The target is a DNA methylase from Pseudomonas: MPPKHRPLPAWHKQRARELRTTATDAEVRLWYCLRSGRLGGLKFRRQHPLPPYILDFYCEAAKLAVELDGSQHGGEDDAARTLDLEREGIMVLRFWNDQALKETEAVLQEIYRVASERIALLTL

The starting binder is a nanobody, numbered sequentially along its chain: QVQLQESGGGLVQAGGSLRLSCAASEHTSRIQTVGWFRQAPGKEREFVAAIIVGDGRTYYADSVKGRFTISRDNAKRTQYLQMSSLKPEDTAVYYCAASRYMVTGSLPYYYNYWGQGTQVTVSS

Here is the predicted structure of the unmutated complex.
């Protein structure tokens, strides 16, 4: 569908970008940048299962999970989840949905820096 | 370069209260998380508390839940740790920390900037 000039629905002008479209768009935007080794050859997987959790994005070489805030709206205990993952040797790096959309390059630079540092530490 | 300066440490009796403060010395970089760590002699630096700058979510180590409260005045770029019901086991050097990431974990290397530390001593 080609780009359009028509405005979004009226309720969207009020709230929608913060609540629904931001979360969906952020995950899609970040995956587009991470897939197929596009970020410096790093191999990320999307929706990686690690029961009882599913990780938004996961790089095995770096033992690094990248999570977007608002990808789940269930009010989960983020700290308990992170501690469980840390016990498995996994570092969790989280970003705001808005941050991933509005500052994508800065987010990618941080992911690359952290993943690279982790790989160096883990291969010593 | 952000520099962090702690204050408010000292000697206090068990059951007492103490409030630590931490101020940034200059404005640089986007800070997403601020927190407190502590280190007792001969032990690893351990997580105490963190607050997410963007929305005020707080996280605590189990050992301090219900006794310590982290807060932040965003306008002053100052964070506080209110410590109550202090125990001799709380004796440590307390470090202020800040991160460019949204941190939900307890690992020190999530944090980019560190203060010099302030001694808290809890006597019986």
């Amino acid at each position: 569908m080609p780009p359009k000039h028509r405005p979004l629905p009226a309720w969207h002008k009020q709230r929608a970008r913060e609540l629904r479209t931001t979360a969906t768009d952020a995950e899609v935007r970040l995956w587009y940048c991470l897939r197929s080794g596009r970020l410096g050859g790093l191999k990320f997987r999307r929706q990686h299962p690690l029961p009882p959790y599913i990780l938004d994005f996961y790089c095995e070489a770096a033992k690094l999970a990248v999570e977007l805030d608002g990808s789940q709206h269930g009010g989960e205990d983020d700290a308990a989840r992170t501690l469980d993952l840390e016990r498995e040797g996994i570092m969790v790096l989280r970003f705001w949905n808005d941050q991933a959309l509005k500052e994508t390059e800065a987010v990618l630079q941080e992911i690359y820096r952290v993943a690279s540092e982790r790989i160096a530490l883990l291969t010593l | 370069q952000v520099q962090l300066q702690e204050s408010g440490g000292g000697l206090v009796q068990a059951g007492g209260s103490l409030r630590l403060s931490c101020a940034a010395s200059e404005h640089t970089s986007r800070i997403q998380t601020v927190g407190w760590f502590r280190q007792a002699p001969g032990k690893e630096r351990e997580f105490v508390a963190a607050i997410i700058v963007g929305d005020g979510r707080t996280y605590y180590a189990d050992s301090v839940k219900g006794r310590f409260t982290i807060s932040r005045d965003n306008a002053k770029r100052t964070q506080y740790l209110q410590m109550s019901s202090l125990k001799p086991e709380d004796t440590a050097v307390y470090y202020c920390a800040a991160s460019r990431y949204m941190v939900t974990g307890s690992l020190p290397y999530y944090y980019n900037y560190w203060g010099q530390g302030t001694q808290v001593t809890v006597s019986s």

Nothing here was measured in an assay: all structures and effects on binding are computed.

Trial 1 makes two substitutions in the binder's CDR3, Ser106→Arg and Tyr109→Glu. Against the starting design, this variant wins on predicted affinity. Ser106 hydrogen-bonds to Glu86, on a target helix, through both backbone and side chain. Arginine keeps the backbone bond and is long enough to lie against target Leu83. Meanwhile, Glu109 only grazes target Met91, where the tyrosine rested. The new helix contact may outweigh the losses, but neither substitution can be credited alone. Both are carried forward.

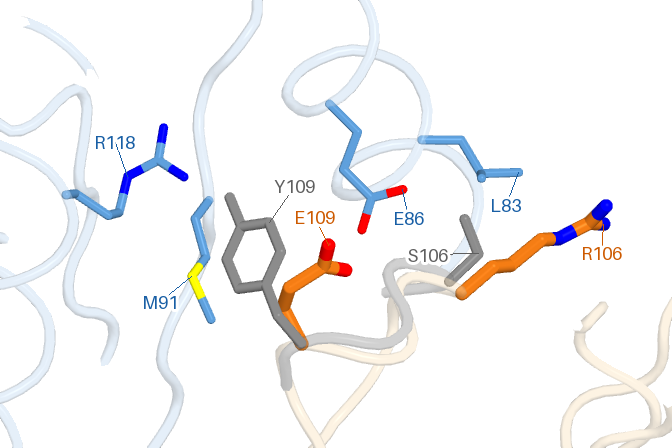
Ser106→Arg and Tyr109→Glu near target Leu83, Glu86 and Met91, with old side chains gray, new ones orange and target residues blue. Throughout, dashed lines are the polar contacts of just the one model drawn; only those that persist from model to model count as bonds in the text.

Trial 2 is Arg30→Gln in CDR1, which leaves predicted affinity as it is. The arginine only brushes target Glu103 and Ala106, and glutamine finds no lasting partner, so there seems to be little at stake here. Arg30 stays.

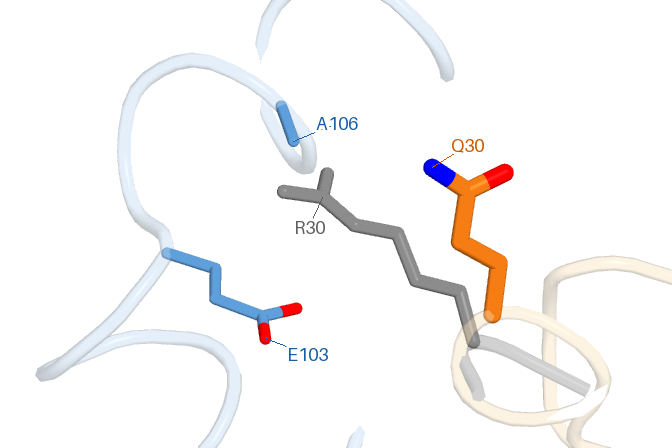
Arg30→Gln, with target Glu103 and Ala106.

Trial 3 combines Tyr59→Gln in CDR2 with Met102→Asn in CDR3. This form of the binder is predicted to grip less tightly than the best design so far. Tyr59 lies against target Gly75 and Ala79, whereas glutamine just reaches Ala79. Met102 covers Asp69, Arg94 and Trp96 on the target's strands. Asparagine keeps the backbone hydrogen bond to Arg94 and still meets Arg94 and Trp96, but loses Asp69. Both replacements are smaller and more polar, and probably bury less surface, despite new contacts from binder Arg57 and Glu109. The pair is dropped.

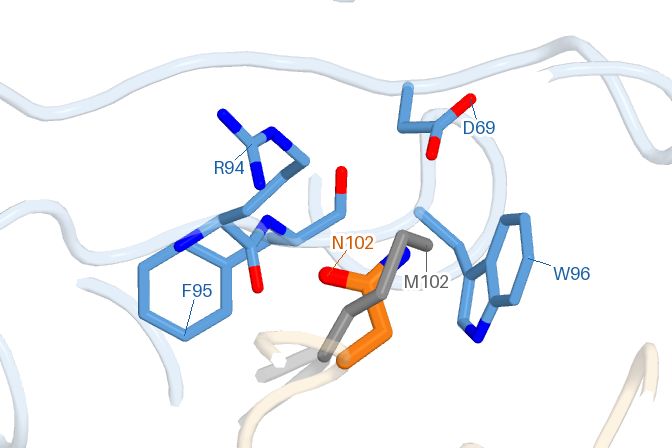
Met102→Asn, with target Asp69, Arg94, Phe95 and Trp96.

In trial 4, the CDR3 variant Tyr101→Arg is expected to bind far less avidly than the best design so far. The tyrosine sits against target Leu93, Phe95 and Glu110 and hydrogen-bonds to Glu110 and Arg113. With arginine, the binder cannot be placed reliably, so there are no new contacts to read. A plausible inference is that a positive charge is poorly suited to a hydrophobic patch next to target Arg113. The substitution is rejected.

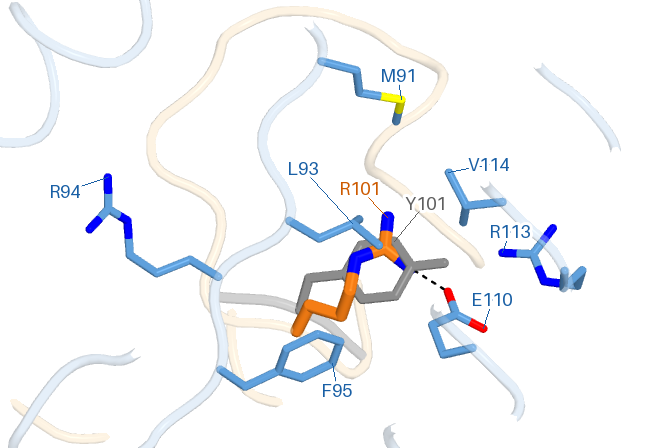
Tyr101→Arg, with target Leu93, Phe95, Glu110 and Arg113.

Trial 5 makes Met102→Leu in CDR3, and here the substitution raises predicted binding. Leucine retains methionine's contacts with target Asp69, Arg94 and Trp96, along with the backbone bond to Arg94, and also reaches Phe95. Its branched, less flexible hydrocarbon side chain may fit this strand surface more closely. The gain comes even though binder Arg57 now sits near the similarly charged target Arg94. Leu102 is carried forward.

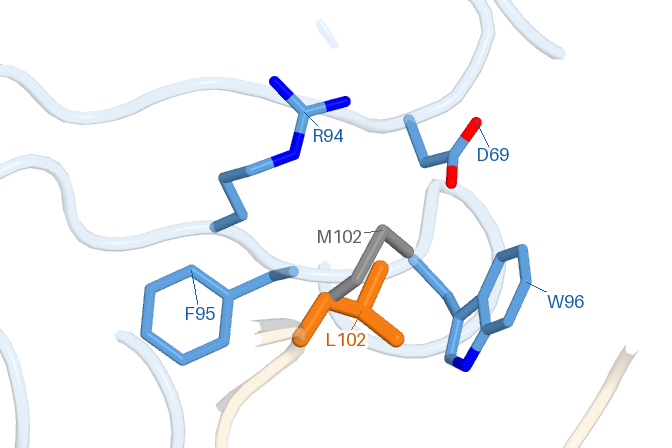
Met102→Leu, with target Asp69, Arg94, Phe95 and Trp96.

Trial 6 repeats Arg30→Gln on the updated design, and for predicted binding it is inconsequential. This time Arg30 has a salt bridge to target Glu103, while glutamine again makes no stable contact. Salt bridges near solvent often contribute little, because water competes for both charges, and that may apply here. Arg30 is retained.

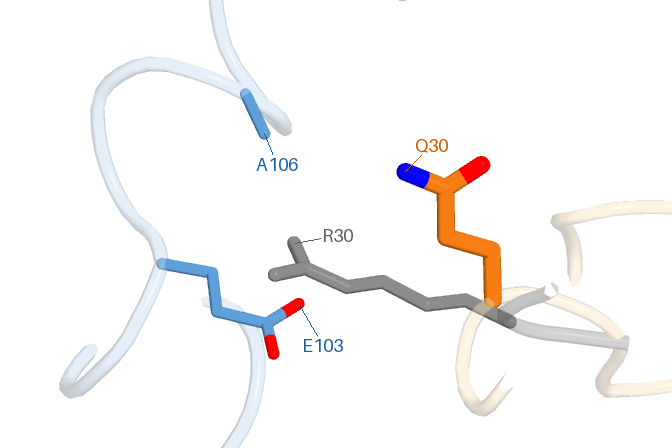
Arg30→Gln beside target Glu103 and Ala106.

In trial 7, the CDR3 variant Asn112→Gln ties with the best design so far on computed affinity. Asparagine only skims target Arg113, and the longer amide settles on no target residue. Losing so marginal a contact apparently costs little, and Asn112 stays.

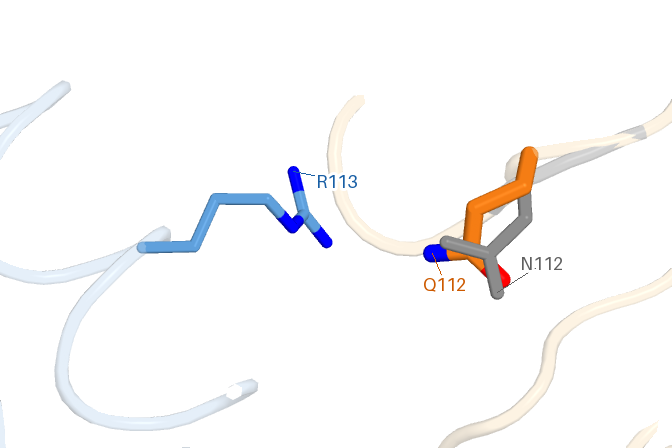
Asn112→Gln, with target Arg113.

Trial 8 pairs Asp55→Tyr with Thr58→Ser in CDR2, which greatly weakens predicted affinity. Asp55 rests against target Trp96, but the tyrosine has no persistent contact. Thr58 has no regular partner, and serine merely grazes target Glu76. The binder shifts, and its Arg57 loses salt bridges to target Asp69 and Asp78. The bulky ring may displace the loop from this acidic patch, although the serine could also contribute. Neither is kept.

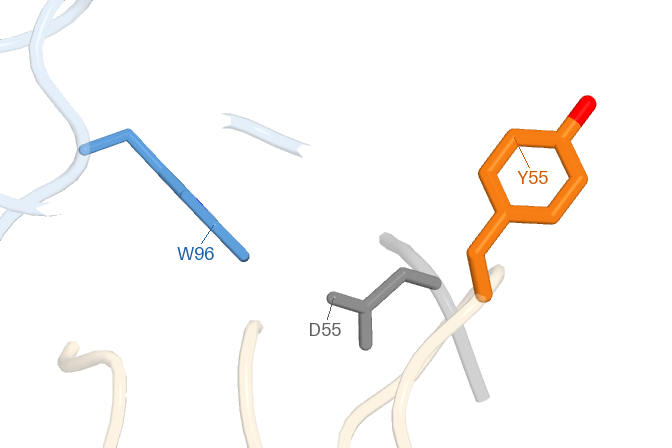
Asp55→Tyr, with target Trp96.

In trial 9, the Gly54→Asn form of the binder is predicted to grip just as tightly as the best design so far. Either residue at this CDR2 position makes only glancing contact with target Trp96. Elsewhere, CDR3 gains contacts with target Gln99 and Arg94, while binder Asp55 leaves target Trp96 and binder Arg57 loses its bridge to target Asp69. These changes may roughly cancel. Gly54 stays.

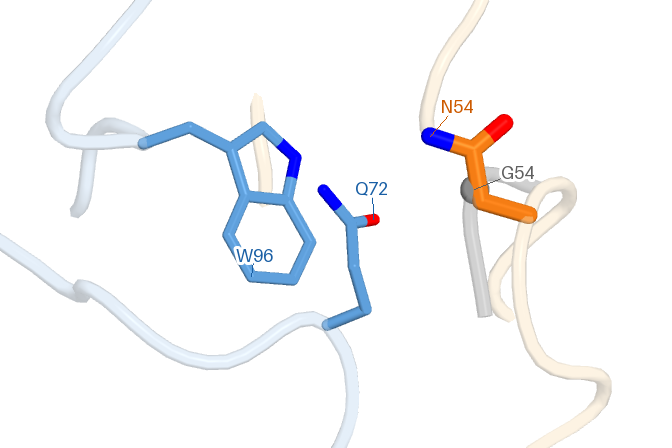
Gly54→Asn, with target Gln72 and Trp96.

Trial 10 introduces Gly105→Asn and Leu107→Phe in CDR3. The variant is expected to bind far less avidly than the best design so far. Gly105 lightly touches Thr82 and Glu86 on the target helix, and binder Leu107 leans on that same glutamate. No trustworthy placement emerges for the variant, so its contacts cannot explain the result. Both substitutions add bulk beside the helix, and replacing glycine also restricts the backbone, so either could disturb the loop. Both are discarded.

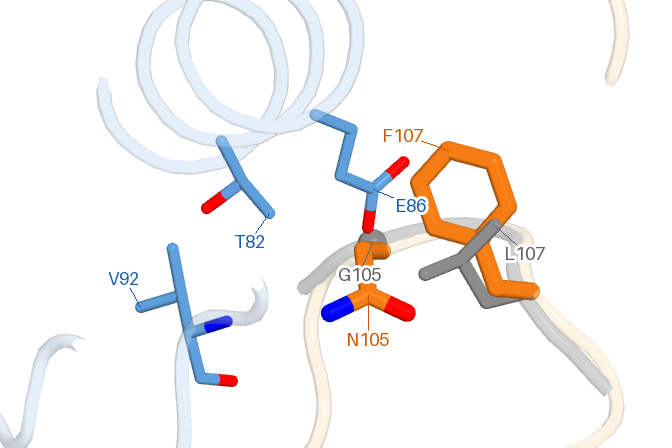
Gly105→Asn and Leu107→Phe, with the variant laid onto the earlier design's pose near target Thr82, Glu86 and Val92.

In trial 11, Tyr110→Val in CDR3 keeps modelled binding steady. Tyrosine lies against target Glu86, Met91 and Val92, and hydrogen-bonds to Glu86 and the Val92 backbone. Valine gives up those bonds and makes hydrophobic contact with target Met91 and Leu93. Binder Arg100 also switches its salt bridge from target Glu110 to Glu103, and CDR3 gains hydrogen bonds to target Gln99 and Arg94. The tie may therefore reflect compensation across the loop. Tyr110 is retained.

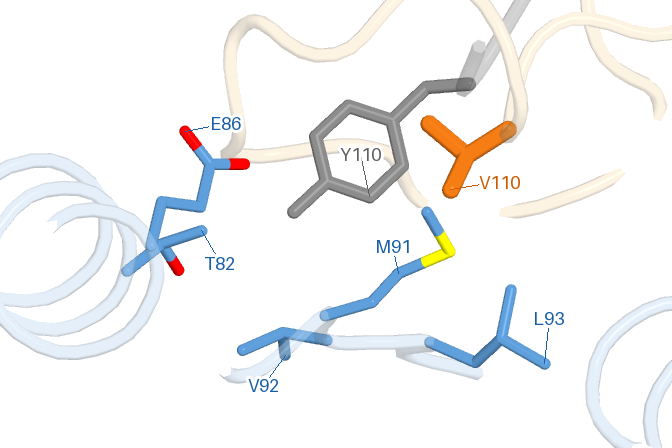
Tyr110→Val, with target Glu86, Met91, Val92 and Leu93.

Trial 12 makes Thr104→Leu in CDR3, which is harmful to predicted binding. Threonine fits against target Asp78 and Arg94 and hydrogen-bonds to Thr82. Leucine touches the same residues but has no hydroxyl to supply the bond. Among other rearrangements, binder Arg57 loses its salt bridge to target Asp78. This polar site seems to suit a small hydrogen-bonding side chain better than a larger, greasy one. Thr104 stays.

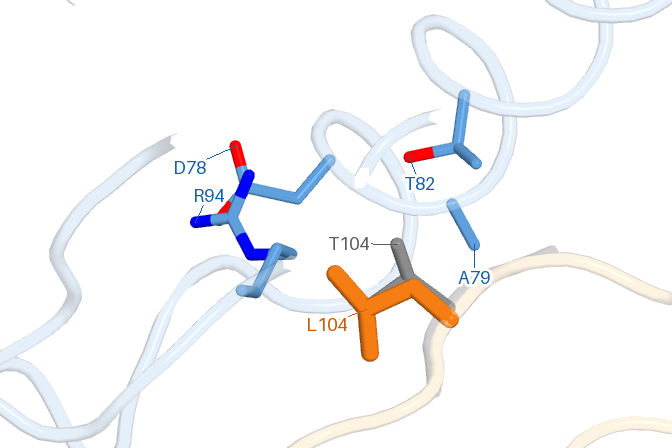
Thr104→Leu, with target Asp78, Thr82 and Arg94.

Trial 13 combines Asp55→Leu in CDR2 with Arg106→Glu in CDR3. Against the best design so far, the variant loses on predicted affinity. The binder docks differently, with position 55 leaving target Trp96 for Val114. Glu106 loses the arginine's hold on target Leu83 and Glu86. Repulsion from Glu86 is a reasonable suspect, but with paired substitutions and a new pose the cause is uncertain. Neither is adopted.

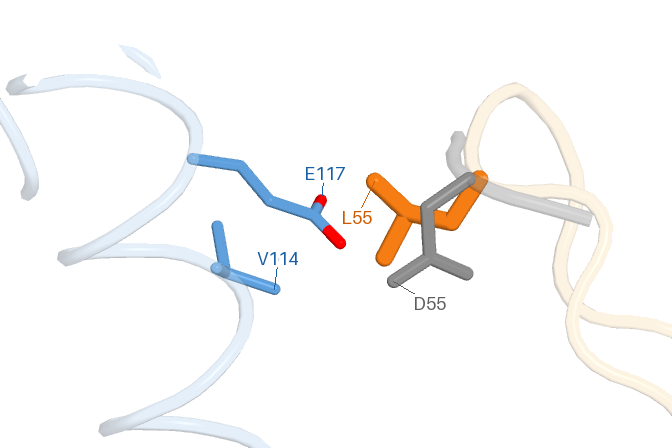
Asp55→Leu, with the old binder laid onto the new pose near target Val114 and Glu117.

Trial 14 is Tyr101→Ala in CDR3, which improves predicted affinity. Alanine keeps the contacts with target Leu93 and Phe95 while giving up the hydrogen bonds to Glu110 and Arg113. Nearby, the backbone of binder Arg100 bonds to target Gln99, binder Thr104 trades packing for a hydrogen bond with target Arg94, and binder Leu107 reaches target Met91. A methyl group may be enough for the hydrophobic patch, with removal of the ring letting the loop settle. A side chain rich in contacts can thus still be improved upon. Ala101 is carried forward.

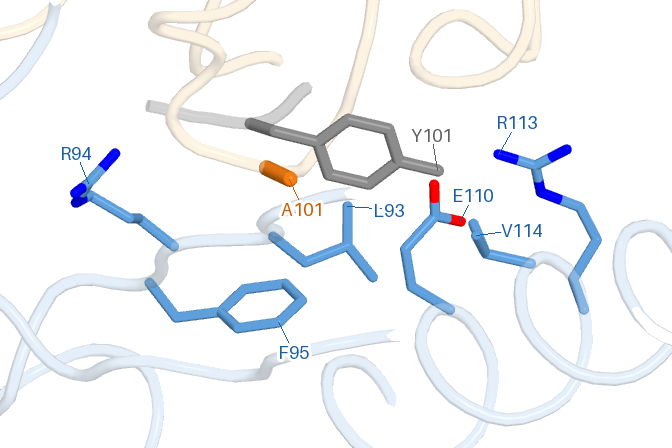
Tyr101→Ala, with target Leu93, Phe95, Glu110 and Arg113.

Trial 15 returns to Gly54→Asn in CDR2, and this form is predicted to grip just as tightly as the best design so far. Glycine now has no consistent contact, whereas asparagine rests against target Trp96. The added contact brings no evident benefit, and Gly54 stays.

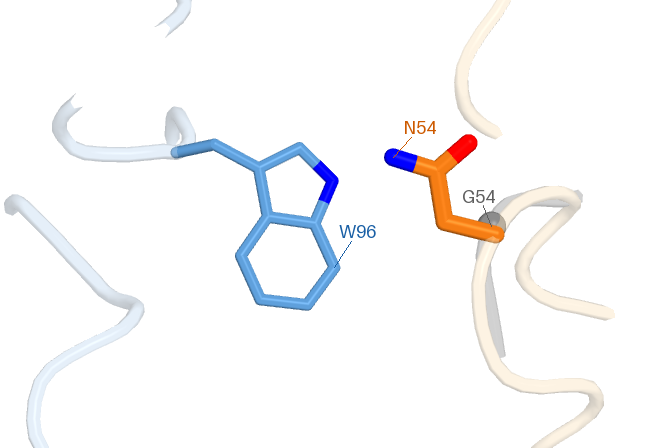
Gly54→Asn, with target Trp96.

Trial 16 makes Asp55→Glu in CDR2 and Leu102→Tyr in CDR3. The variant is expected to bind less avidly than the best design so far. Where Asp55 sits against target Trp96, the longer glutamate only brushes it and Gly74. Tyr102 preserves most of leucine's contacts, including the backbone bond, but loses target Phe95. Binder Arg57 also loses its bridge to target Asp69. Either larger side chain could be spoiling a close fit, and both are dropped.

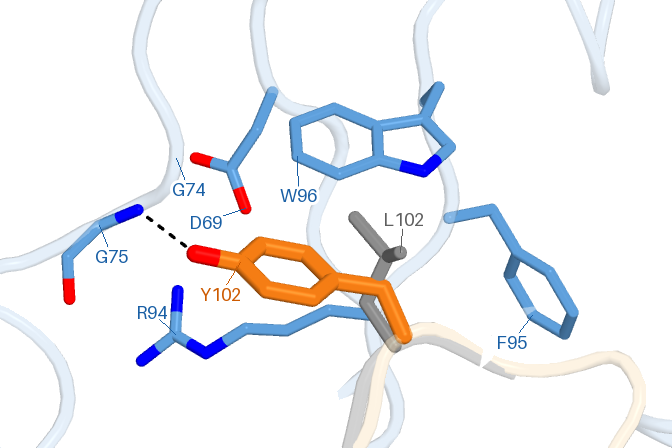
Leu102→Tyr, with target Asp69, Arg94, Phe95 and Trp96.

In trial 17, Tyr110→Phe in CDR3 sharply lowers predicted binding. Phenylalanine lies along target Met91, Val92 and Leu93 but cannot hydrogen-bond to Glu86 or the Val92 backbone. Binder Arg106 and Leu107 also lose their contacts with target Glu86, and binder Asn112 leaves target Arg113. The missing hydroxyl cannot be the whole explanation, since valine lacks it too and ties in trial 11, albeit in an earlier design. Perhaps a large ring needs its polar anchor here, while a small side chain leaves the loop room to adjust. Tyr110 stays.

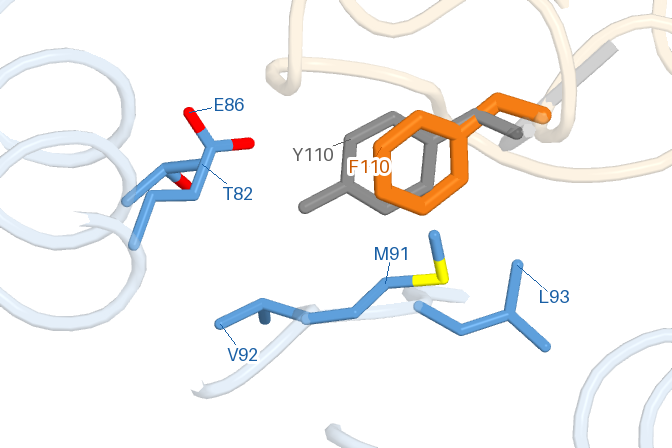
Tyr110→Phe, with target Glu86, Met91, Val92 and Leu93.

The best design overall is the one from trial 14, carrying Tyr101→Ala, Met102→Leu, Ser106→Arg and Tyr109→Glu, all in CDR3. It is predicted to bind far better than the starting nanobody, and its interface is modelled with confidence.

Its sequence is: QVQLQESGGGLVQAGGSLRLSCAASEHTSRIQTVGWFRQAPGKEREFVAAIIVGDGRTYYADSVKGRFTISRDNAKRTQYLQMSSLKPEDTAVYYCAASRALVTGRLPEYYNYWGQGTQVTVSS

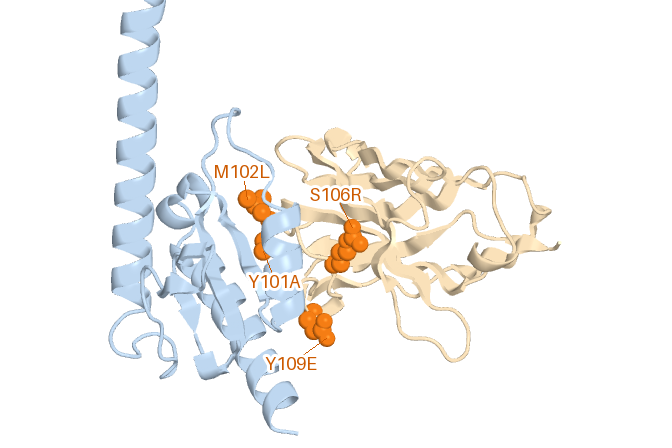
The whole final complex, with the target pale blue, the binder pale orange and side chains that differ from the start as orange spheres.

The predictions favor a binder whose CDR3 lies along the target strand from Met91 to Trp96 while holding the helix at Thr82, Leu83 and Glu86. Along the strand, they favor a small nonpolar residue at binder position 101 and leucine at 102, whose backbone pairs with target Arg94. Toward the helix, they favor a small hydrogen-bonding residue such as threonine at binder position 104, and arginine at 106, whose benefit is seen only together with glutamate at 109. Tyrosine at 110 links helix and strand, with valine a tolerated alternative in the one setting tried. Outside CDR3, binder Gln32 and Asp55 meet target Trp96, binder Arg57 pairs with target Asp69, and binder Tyr59 covers target Ala79. The substitutions tried at binder positions 30, 54 and 112 make little difference.

The clearest things to avoid in the binder, by these predictions, are arginine at 101 and phenylalanine at 110, followed by leucine at 104. Evidence from paired substitutions also argues, less directly, against larger residues at 55, glutamine at 59, asparagine or tyrosine at 102, added bulk at 105 and 107, and a negative charge at 106 beside the target's Glu86.